# Nanobody against IbaG: reading an interface one residue at a time

A single tyrosine stands out on this target: an aromatic side chain on a helix, met by several parts of the binder at once. The target is the acid stress protein IbaG, and the binder is a nanobody. Every structure and every binding outcome here is computed; none has been measured.

Target sequence: MKYKKIEKLLKINICLEQVFVSGENNHINIVVIGDVFIGMNQVKRQQLVYEPLMKYFSDETIHSINIEAYSLKEWKKNKLLK

Starting nanobody: QVQLQESGGGVVGPGGSLRLACAFSGRTSGITAVAWFRQTPGEERDFVAAINWGNGNTSYGDFVEGRFTITRDNAKNTVNLQMNFLKPEDTADYYCAAFDPGGGNEVKIYWGQGTQVTVSS

Numbering is sequential along each chain, not an antibody scheme. The tyrosine is the target's Tyr50. In the starting model, the nanobody's Thr32, Ala33, Phe99 and Val107 all touch it. Around it, the target's helices offer Val43, Gln46, Gln47, Glu51 and Met54, its strands offer Ser64, Ile65, Ile67 and Glu68, and its loops offer Phe57, Ser58, Ile62 and His63. The start is the first baseline. A variant replaces the baseline only if it is predicted to bind better.

## 1. Phe99Ile

Q: Phe99, in the nanobody's CDR3, packs against the target's Tyr50, Met54 and Phe57. What happens if this ring becomes a smaller, branched aliphatic chain?

A: The substitution is predicted to impair binding severely, so the baseline stands. Ile99 still reaches Tyr50 and Met54 but loses Phe57. A likely reason is that isoleucine is too small, and lacks the aromatic face, to fill the space between these residues.

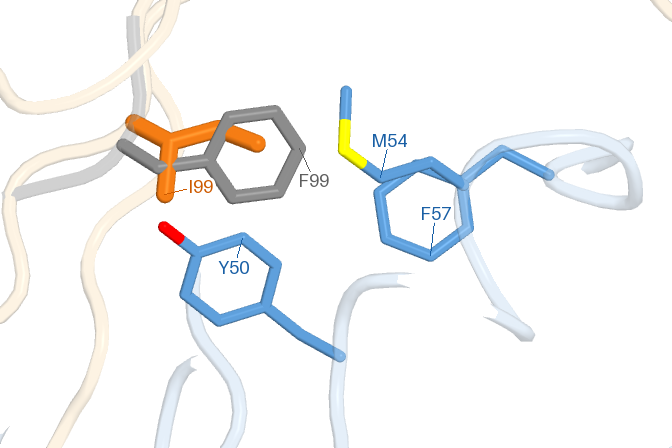
Phe99Ile near the target's Tyr50, Met54 and Phe57, with the old side chain gray, the new one orange and the target's residues blue. Throughout, dashed lines are the polar contacts of just the one model drawn; only those that persist from model to model count as bonds in the text.

## 2. Ala33Leu

Q: Ala33, in CDR1, makes one small contact, with the target's Tyr50. Does a larger hydrophobic side chain gain from the extra surface?

A: By the model, this variant is much less likely to bind, and Ala33 stays. Leu33 touches Tyr50, Glu51 and Met54, yet the neighboring Thr32 loses its backbone hydrogen bond to Gln47, and Phe99 loses Phe57. The added bulk probably disturbs its surroundings more than it helps.

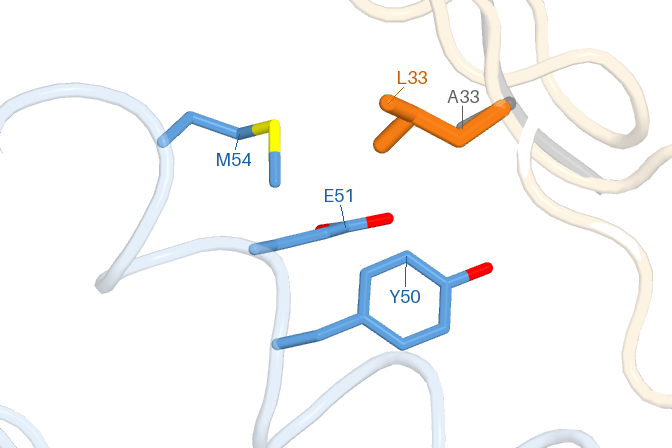
Ala33Leu beside the target's Tyr50, Glu51 and Met54.

## 3. Val107Asp

Q: Val107, in CDR3, packs on the target's Gln46 and Tyr50, while its backbone pairs with that of Ile65. Can the position carry a negative charge?

A: Binding is predicted to be impaired severely; the baseline is unchanged. The model finds no placement of the variant it can trust, so there are no new contacts to read. A charge is probably poorly suited to a spot where valine packs against an aromatic ring.

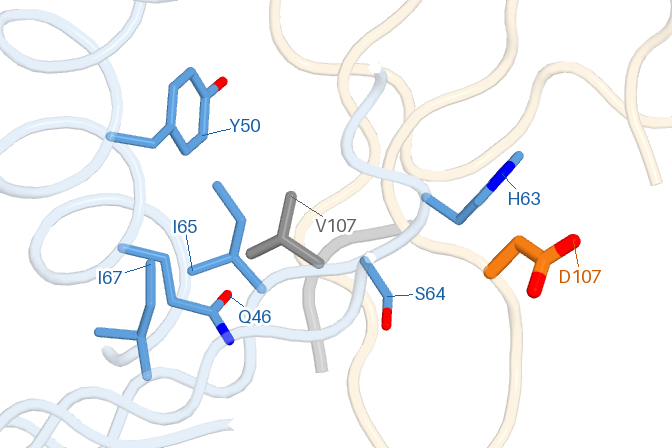
Val107Asp laid onto the earlier design's pose, with the target's Gln46, Tyr50, His63, Ser64, Ile65 and Ile67.

## 4. Val107Thr

Q: At the same CDR3 position, valine gives way to threonine, which is similar in size but carries a hydroxyl. Val107 contacts Gln46 and Tyr50 and pairs with Ile65. How does the variant compare?

A: It is predicted to bind about as well as the baseline, which is kept. Thr107 hydrogen-bonds to Gln46, packs on Tyr50 and preserves the backbone pairing with Ile65, though Thr32 loses its backbone bond to Gln47. Similar size and an uncharged side chain may explain the tolerance.

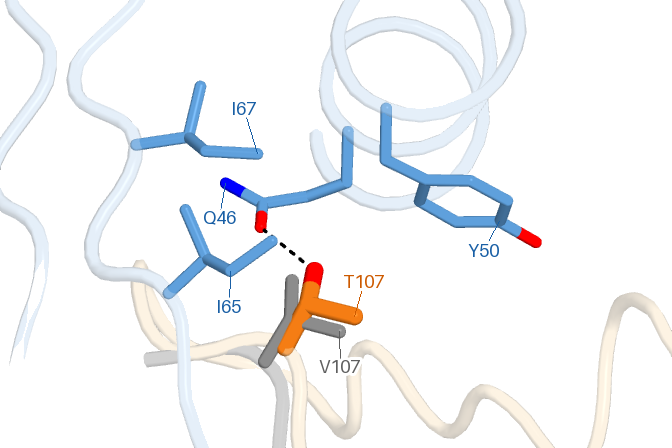
Val107Thr with the target's Gln46, Tyr50, Ile65 and Ile67.

## 5. Ile109Leu

Q: Ile109, near the end of CDR3, packs on the target's Ile62, His63 and Ile65 and pairs backbone to backbone with His63. Is leucine, an isomer of the same size, an equal substitute?

A: This substitution is predicted to impair binding, and isoleucine remains. Leu109 keeps the pairing and the contacts with His63 and Ile65, gains Phe57 and Ser64, and loses Ile62. With size and polarity matched, the different branching is the likeliest cause.

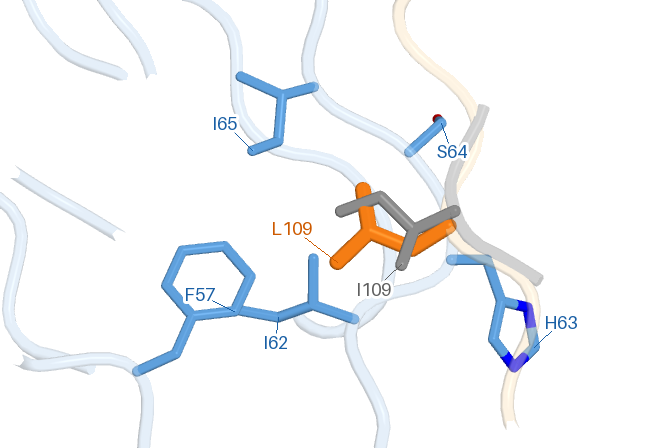
Ile109Leu around the target's Phe57, Ile62, His63, Ser64 and Ile65.

## 6. Val107Pro

Q: Val107 returns, with its packing on Gln46 and Tyr50 and its backbone pairing with Ile65. What does proline do here?

A: By the model, the variant is far less likely to bind, so valine stays. No dependable pose emerges. Proline is hydrophobic, but its backbone is rigid and lacks a hydrogen that other residues can use for bonding, which may upset the pairing with Ile65.

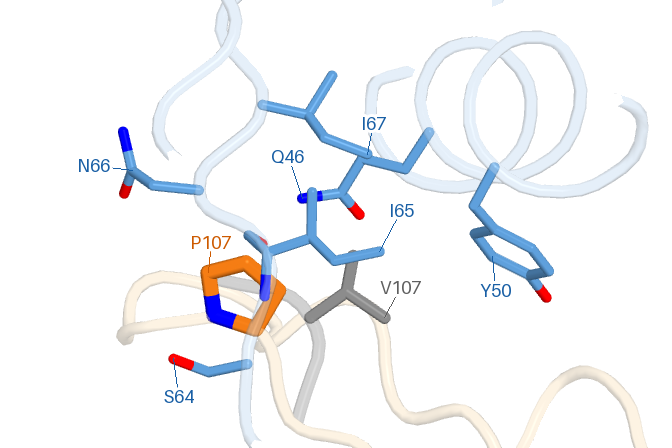
Val107Pro laid onto the earlier design's pose, with the target's Gln46, Tyr50, Ser64, Ile65, Asn66 and Ile67.

## 7. Thr32Trp

Q: Thr32, in CDR1, packs on the target's Gln47, holds it with a backbone hydrogen bond, and bonds to Tyr50 through its side chain. Would a large aromatic ring do better beside that tyrosine?

A: The model predicts a severe loss of binding, and the baseline holds. It cannot place the variant with confidence. Tryptophan is much larger than threonine, and probably does not fit where the small residue sat.

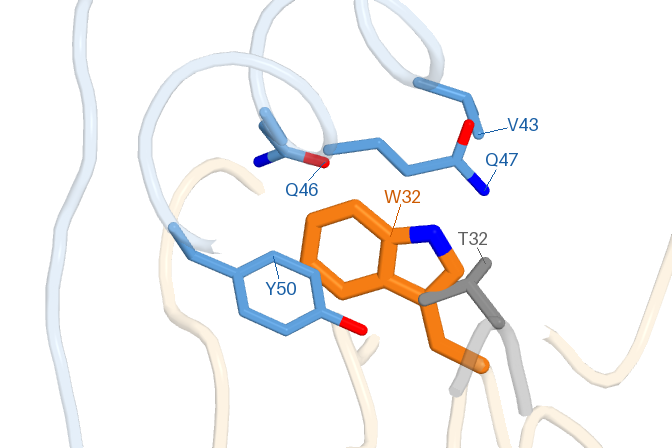
Thr32Trp near the target's Val43, Gln46, Gln47 and Tyr50.

## 8. Asp100Gln

Q: Asp100, in CDR3, has no steady contact with the target. Does it matter if its negative charge is replaced by a neutral amide?

A: The variant is predicted to improve binding and becomes the new baseline, carrying Gln100 forward. Gln100 touches nothing steadily either. Elsewhere, Asn105 gains packing on Ile67, while Arg45, Gly104 and Glu106 each lose a hydrogen bond to the target. These contacts do not explain the gain.

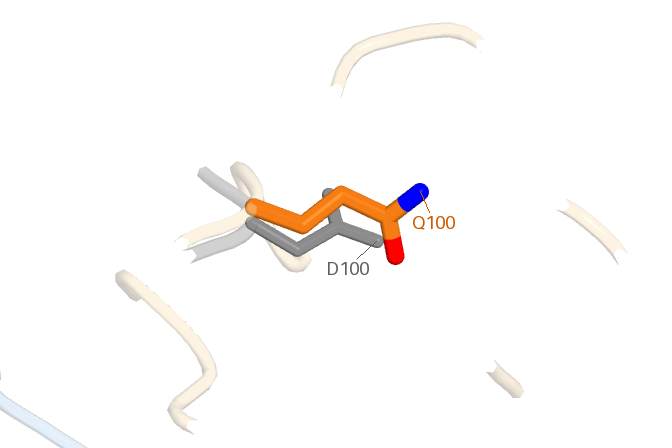
Asp100Gln, with no target residue close enough to be drawn.

## 9. Pro101Leu

Q: Next to Gln100, the baseline's Pro101 packs on the target's Val43. Can a more flexible hydrophobic residue take over?

A: It is less likely to bind, by the model, and proline is retained. Leu101 still meets Val43, but Thr32 loses its contacts with Gln47, and Phe99 no longer packs on Tyr50. Leucine's bulk or flexibility may unsettle the loop; the contacts cannot say which.

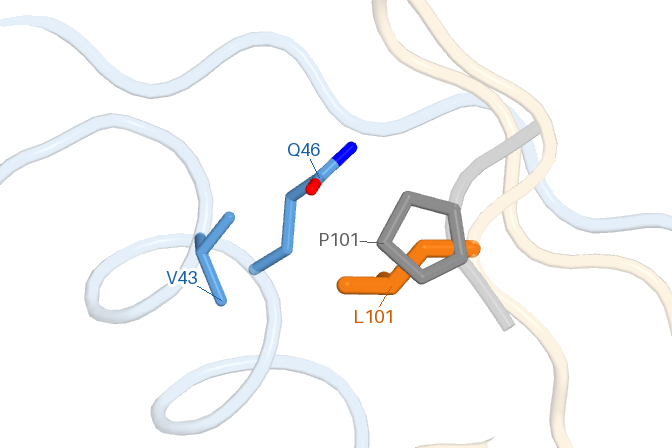
Pro101Leu with the target's Val43 and Gln46.

## 10. Thr32Val

Q: Thr32 again, with its side-chain bond to Tyr50, its backbone bond to Gln47 and its packing there. Valine has nearly the same size but no hydroxyl. Is shape enough?

A: Binding is predicted to be impaired, so Thr32 stays. Val32 packs on Tyr50 but makes neither hydrogen bond, and Ala33 loses its own contact with that tyrosine. The missing polar group is the probable cause.

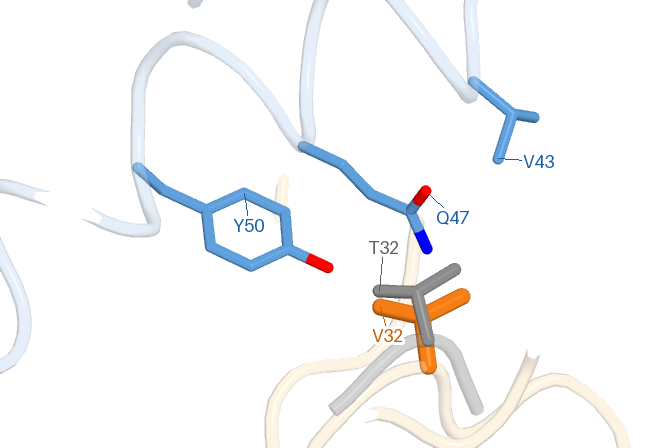
Thr32Val beside the target's Val43, Gln47 and Tyr50.

## 11. Ala33Val

Q: Ala33 still has only its small contact with Tyr50. Is valine, a more modest enlargement than leucine, acceptable?

A: The model makes this variant less likely to bind, and alanine is kept. Val33 adds Met54 to its contact with Tyr50, but Thr32 again loses its backbone bond to Gln47, and Asn52 swaps its bond to Glu51 for one to Gln47. Even modest hydrophobic bulk seems to cost more here than it brings.

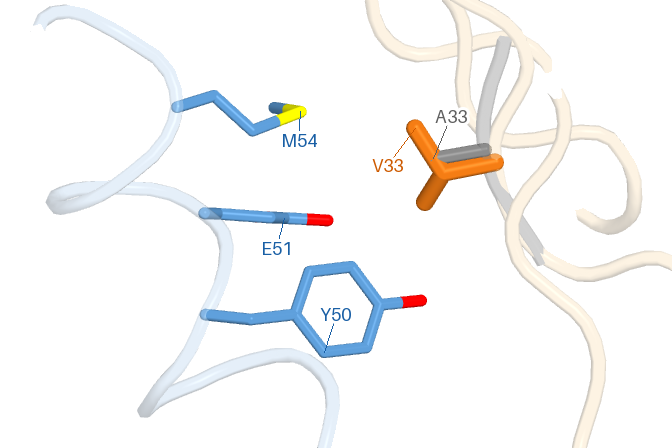
Ala33Val near the target's Tyr50, Glu51 and Met54.

## 12. Ile109Glu

Q: In the current baseline, Ile109 packs on His63 and Ile65 and pairs with the backbone of His63. What does a long, negatively charged side chain do in its place?

A: A severe loss of binding is predicted, and the baseline is untouched. The variant has no pose the model trusts. Glutamate's charge is likely a poor match for a position that packs against Ile65.

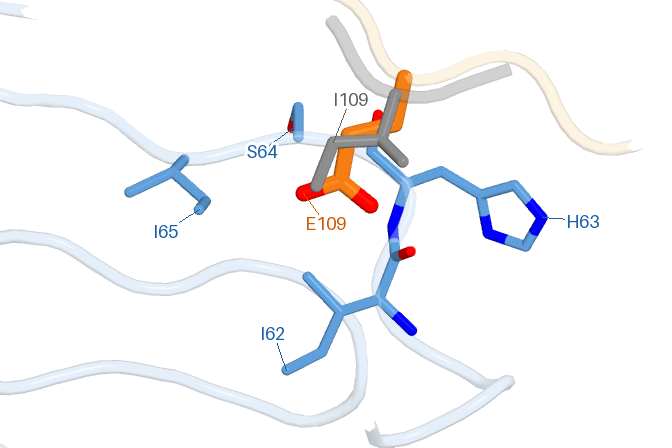
Ile109Glu laid onto the earlier design's pose, with the target's Ile62, His63, Ser64 and Ile65.

## 13. Ala50Leu

Q: Ala50, in CDR2, packs on the target's Met54. Does a longer hydrophobic side chain strengthen this edge?

A: Predicted binding is essentially level, so Ala50 stays. Leu50 packs on both Glu51 and Met54, while Thr32 and Phe37 each gain a contact. The space appears to admit leucine, but the added contacts bring no predicted benefit.

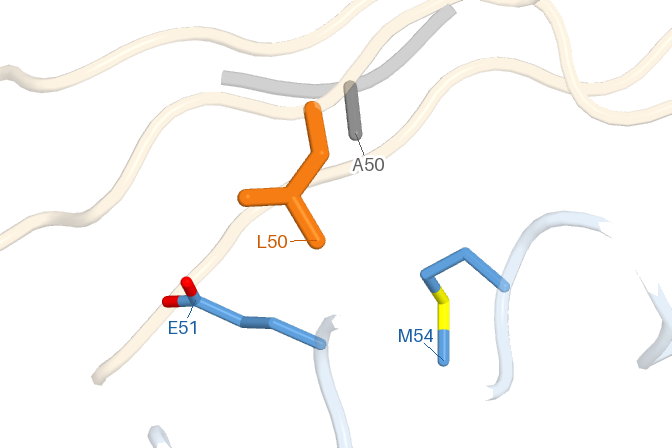
Ala50Leu with the target's Glu51 and Met54.

## 14. Pro101Thr

Q: Pro101 packs on Val43. What if it becomes a small polar residue instead of a larger hydrophobic one?

A: The model sees little difference, and proline is kept. Thr101 gives up Val43 and hydrogen-bonds to Gln46. Gly104 and Glu106 gain bonds to Gln46 and Ser64, while Trp111 loses one to the backbone of Ile62. One kind of contact may simply offset another.

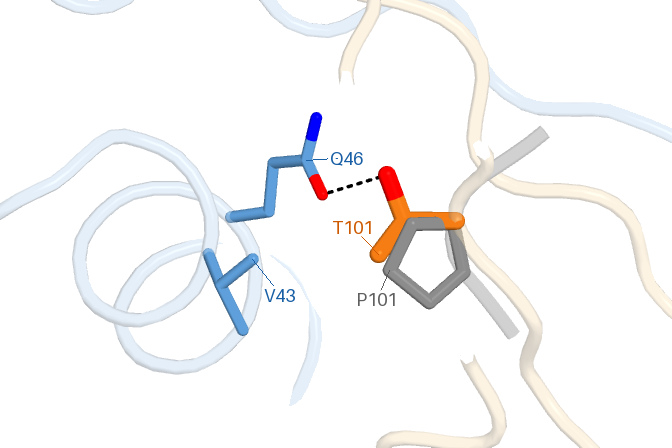
Pro101Thr near the target's Val43 and Gln46.

## 15. Ala33Asp

Q: Ala33 packs lightly on Tyr50. Aspartate offers hydrogen bonding, but it would sit near the target's acidic Glu51. Which effect prevails?

A: The substitution is predicted to improve binding, so Asp33 joins Gln100 in the new baseline. It hydrogen-bonds to Gln47 and Tyr50 and packs on Tyr50 and Glu51, despite the like charge nearby. The new polar contacts probably outweigh that repulsion.

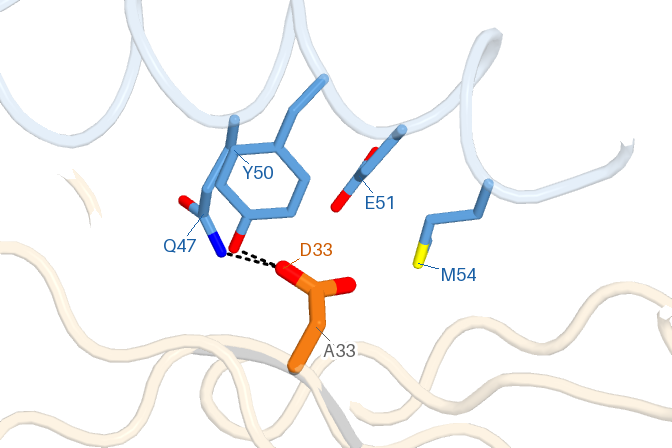
Ala33Asp among the target's Gln47, Tyr50, Glu51 and Met54.

## 16. Asp33Ile

Q: Asp33 now bonds to Gln47 and Tyr50 and lies close to Glu51. Would isoleucine, free of any charge clash, be an improvement?

A: It is much less likely to bind, by the model, and Asp33 remains. Ile33 packs on Tyr50, Glu51 and Met54 but cannot replace either side-chain bond, and Thr32's backbone bond to Gln47 disappears too. Lost polarity is the likely reason.

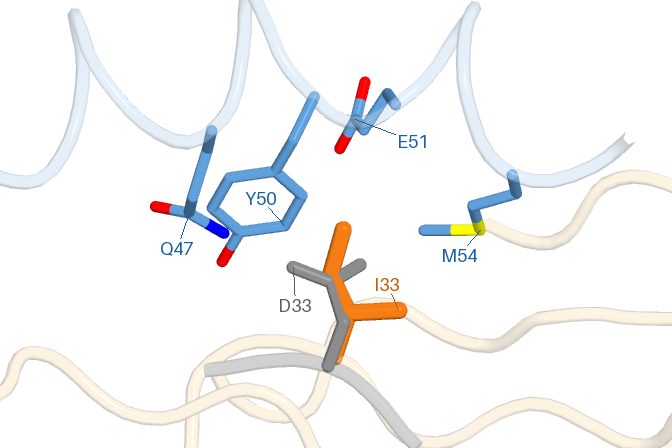
Asp33Ile beside the target's Gln47, Tyr50, Glu51 and Met54.

## 17. Gly103Asn

Q: Gly103, in CDR3, only grazes the target's Gln42. Does giving it a polar side chain create a useful contact?

A: No real change is predicted, and glycine stays. Asn103 finds no steady partner. Asn105 gains Ile67, while Ala50 loses Met54 and Gly104 loses its backbone bond to Gln46. A side chain that reaches nothing would be expected to matter little.

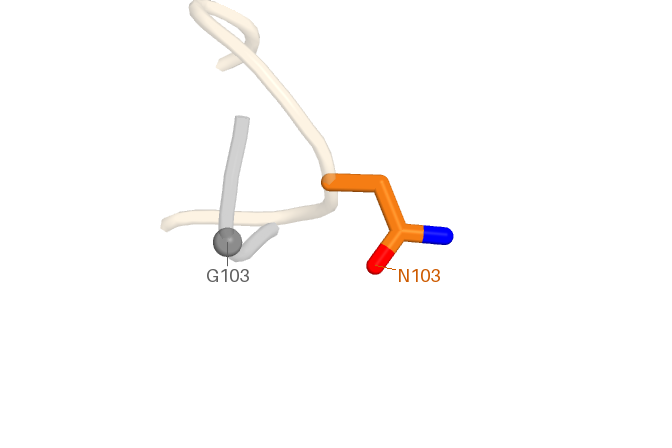
Gly103Asn, with no target residue close enough to be drawn.

## 18. Asp33Thr

Q: Threonine is polar but uncharged. Can it stand in for Asp33, with its bonds to Gln47 and Tyr50 and its closeness to Glu51?

A: Binding is predicted to be impaired, so aspartate is retained. Thr33 keeps a bond to Tyr50 and packs on Met54, but loses the one to Gln47. Gly104 and Glu106 also lose bonds. Polarity alone seems insufficient; the bond to Gln47 probably matters.

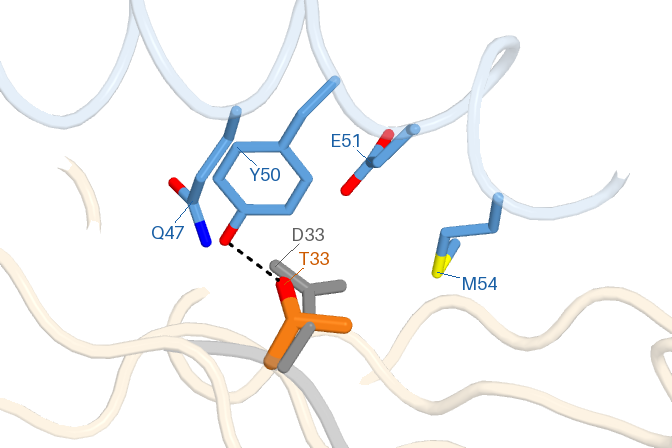
Asp33Thr with the target's Gln47, Tyr50, Glu51 and Met54.

## 19. Lys108His

Q: Lys108, in CDR3, sits at the margin of the target's His63 and Ser64. Does a shorter, aromatic side chain alter much?

A: Predicted binding stays about the same, and lysine is kept. His108 has the same marginal contacts, though Phe99 loses Phe57. So slight a role at the interface fits the small effect.

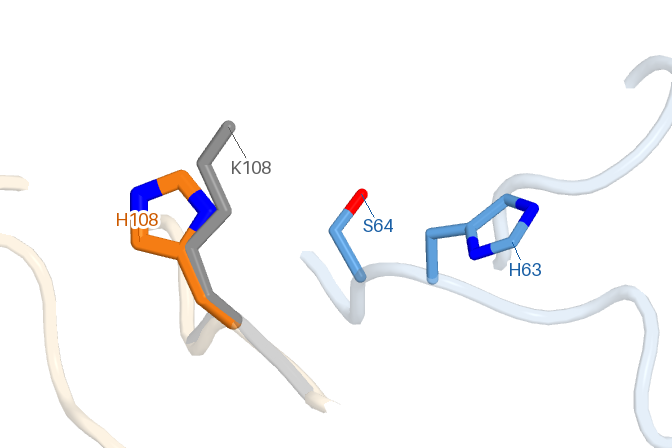
Lys108His near the target's His63 and Ser64.

## The resulting design

The best design overall is Ala33Asp/Asp100Gln, predicted to bind far better than the start.

Final nanobody: QVQLQESGGGVVGPGGSLRLACAFSGRTSGITDVAWFRQTPGEERDFVAAINWGNGNTSYGDFVEGRFTITRDNAKNTVNLQMNFLKPEDTADYYCAAFQPGGGNEVKIYWGQGTQVTVSS

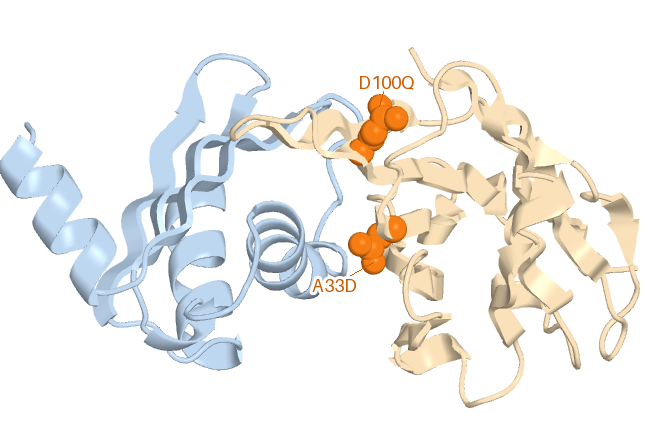
The whole final complex, with the target pale blue, the binder pale orange and the side chains that differ from the start as orange spheres.

## What this target wants from a binder

The predictions favor a binder built around the target's Tyr50. Position 33 wants aspartate, which reaches both Tyr50 and Gln47; leucine, valine, isoleucine and threonine all fare worse than the residue they replace. Position 32 wants a small side chain with a hydroxyl, since valine and tryptophan both lose ground. Position 99 favors phenylalanine against Tyr50, Met54 and Phe57, though only isoleucine tests it.

Along the target's strand, position 107 accepts valine or threonine but not aspartate or proline. Position 109 prefers isoleucine; leucine costs something and glutamate much more. At position 101, proline and threonine are comparable, while leucine is worse.

Positions 50, 103 and 108 tolerate the single substitution tried at each. Glutamine at position 100 is favored over aspartate for reasons the contacts leave open. The main things to avoid are hydrophobic bulk at position 33, charge at 107 or 109, and the assumption that more contact means better predicted binding.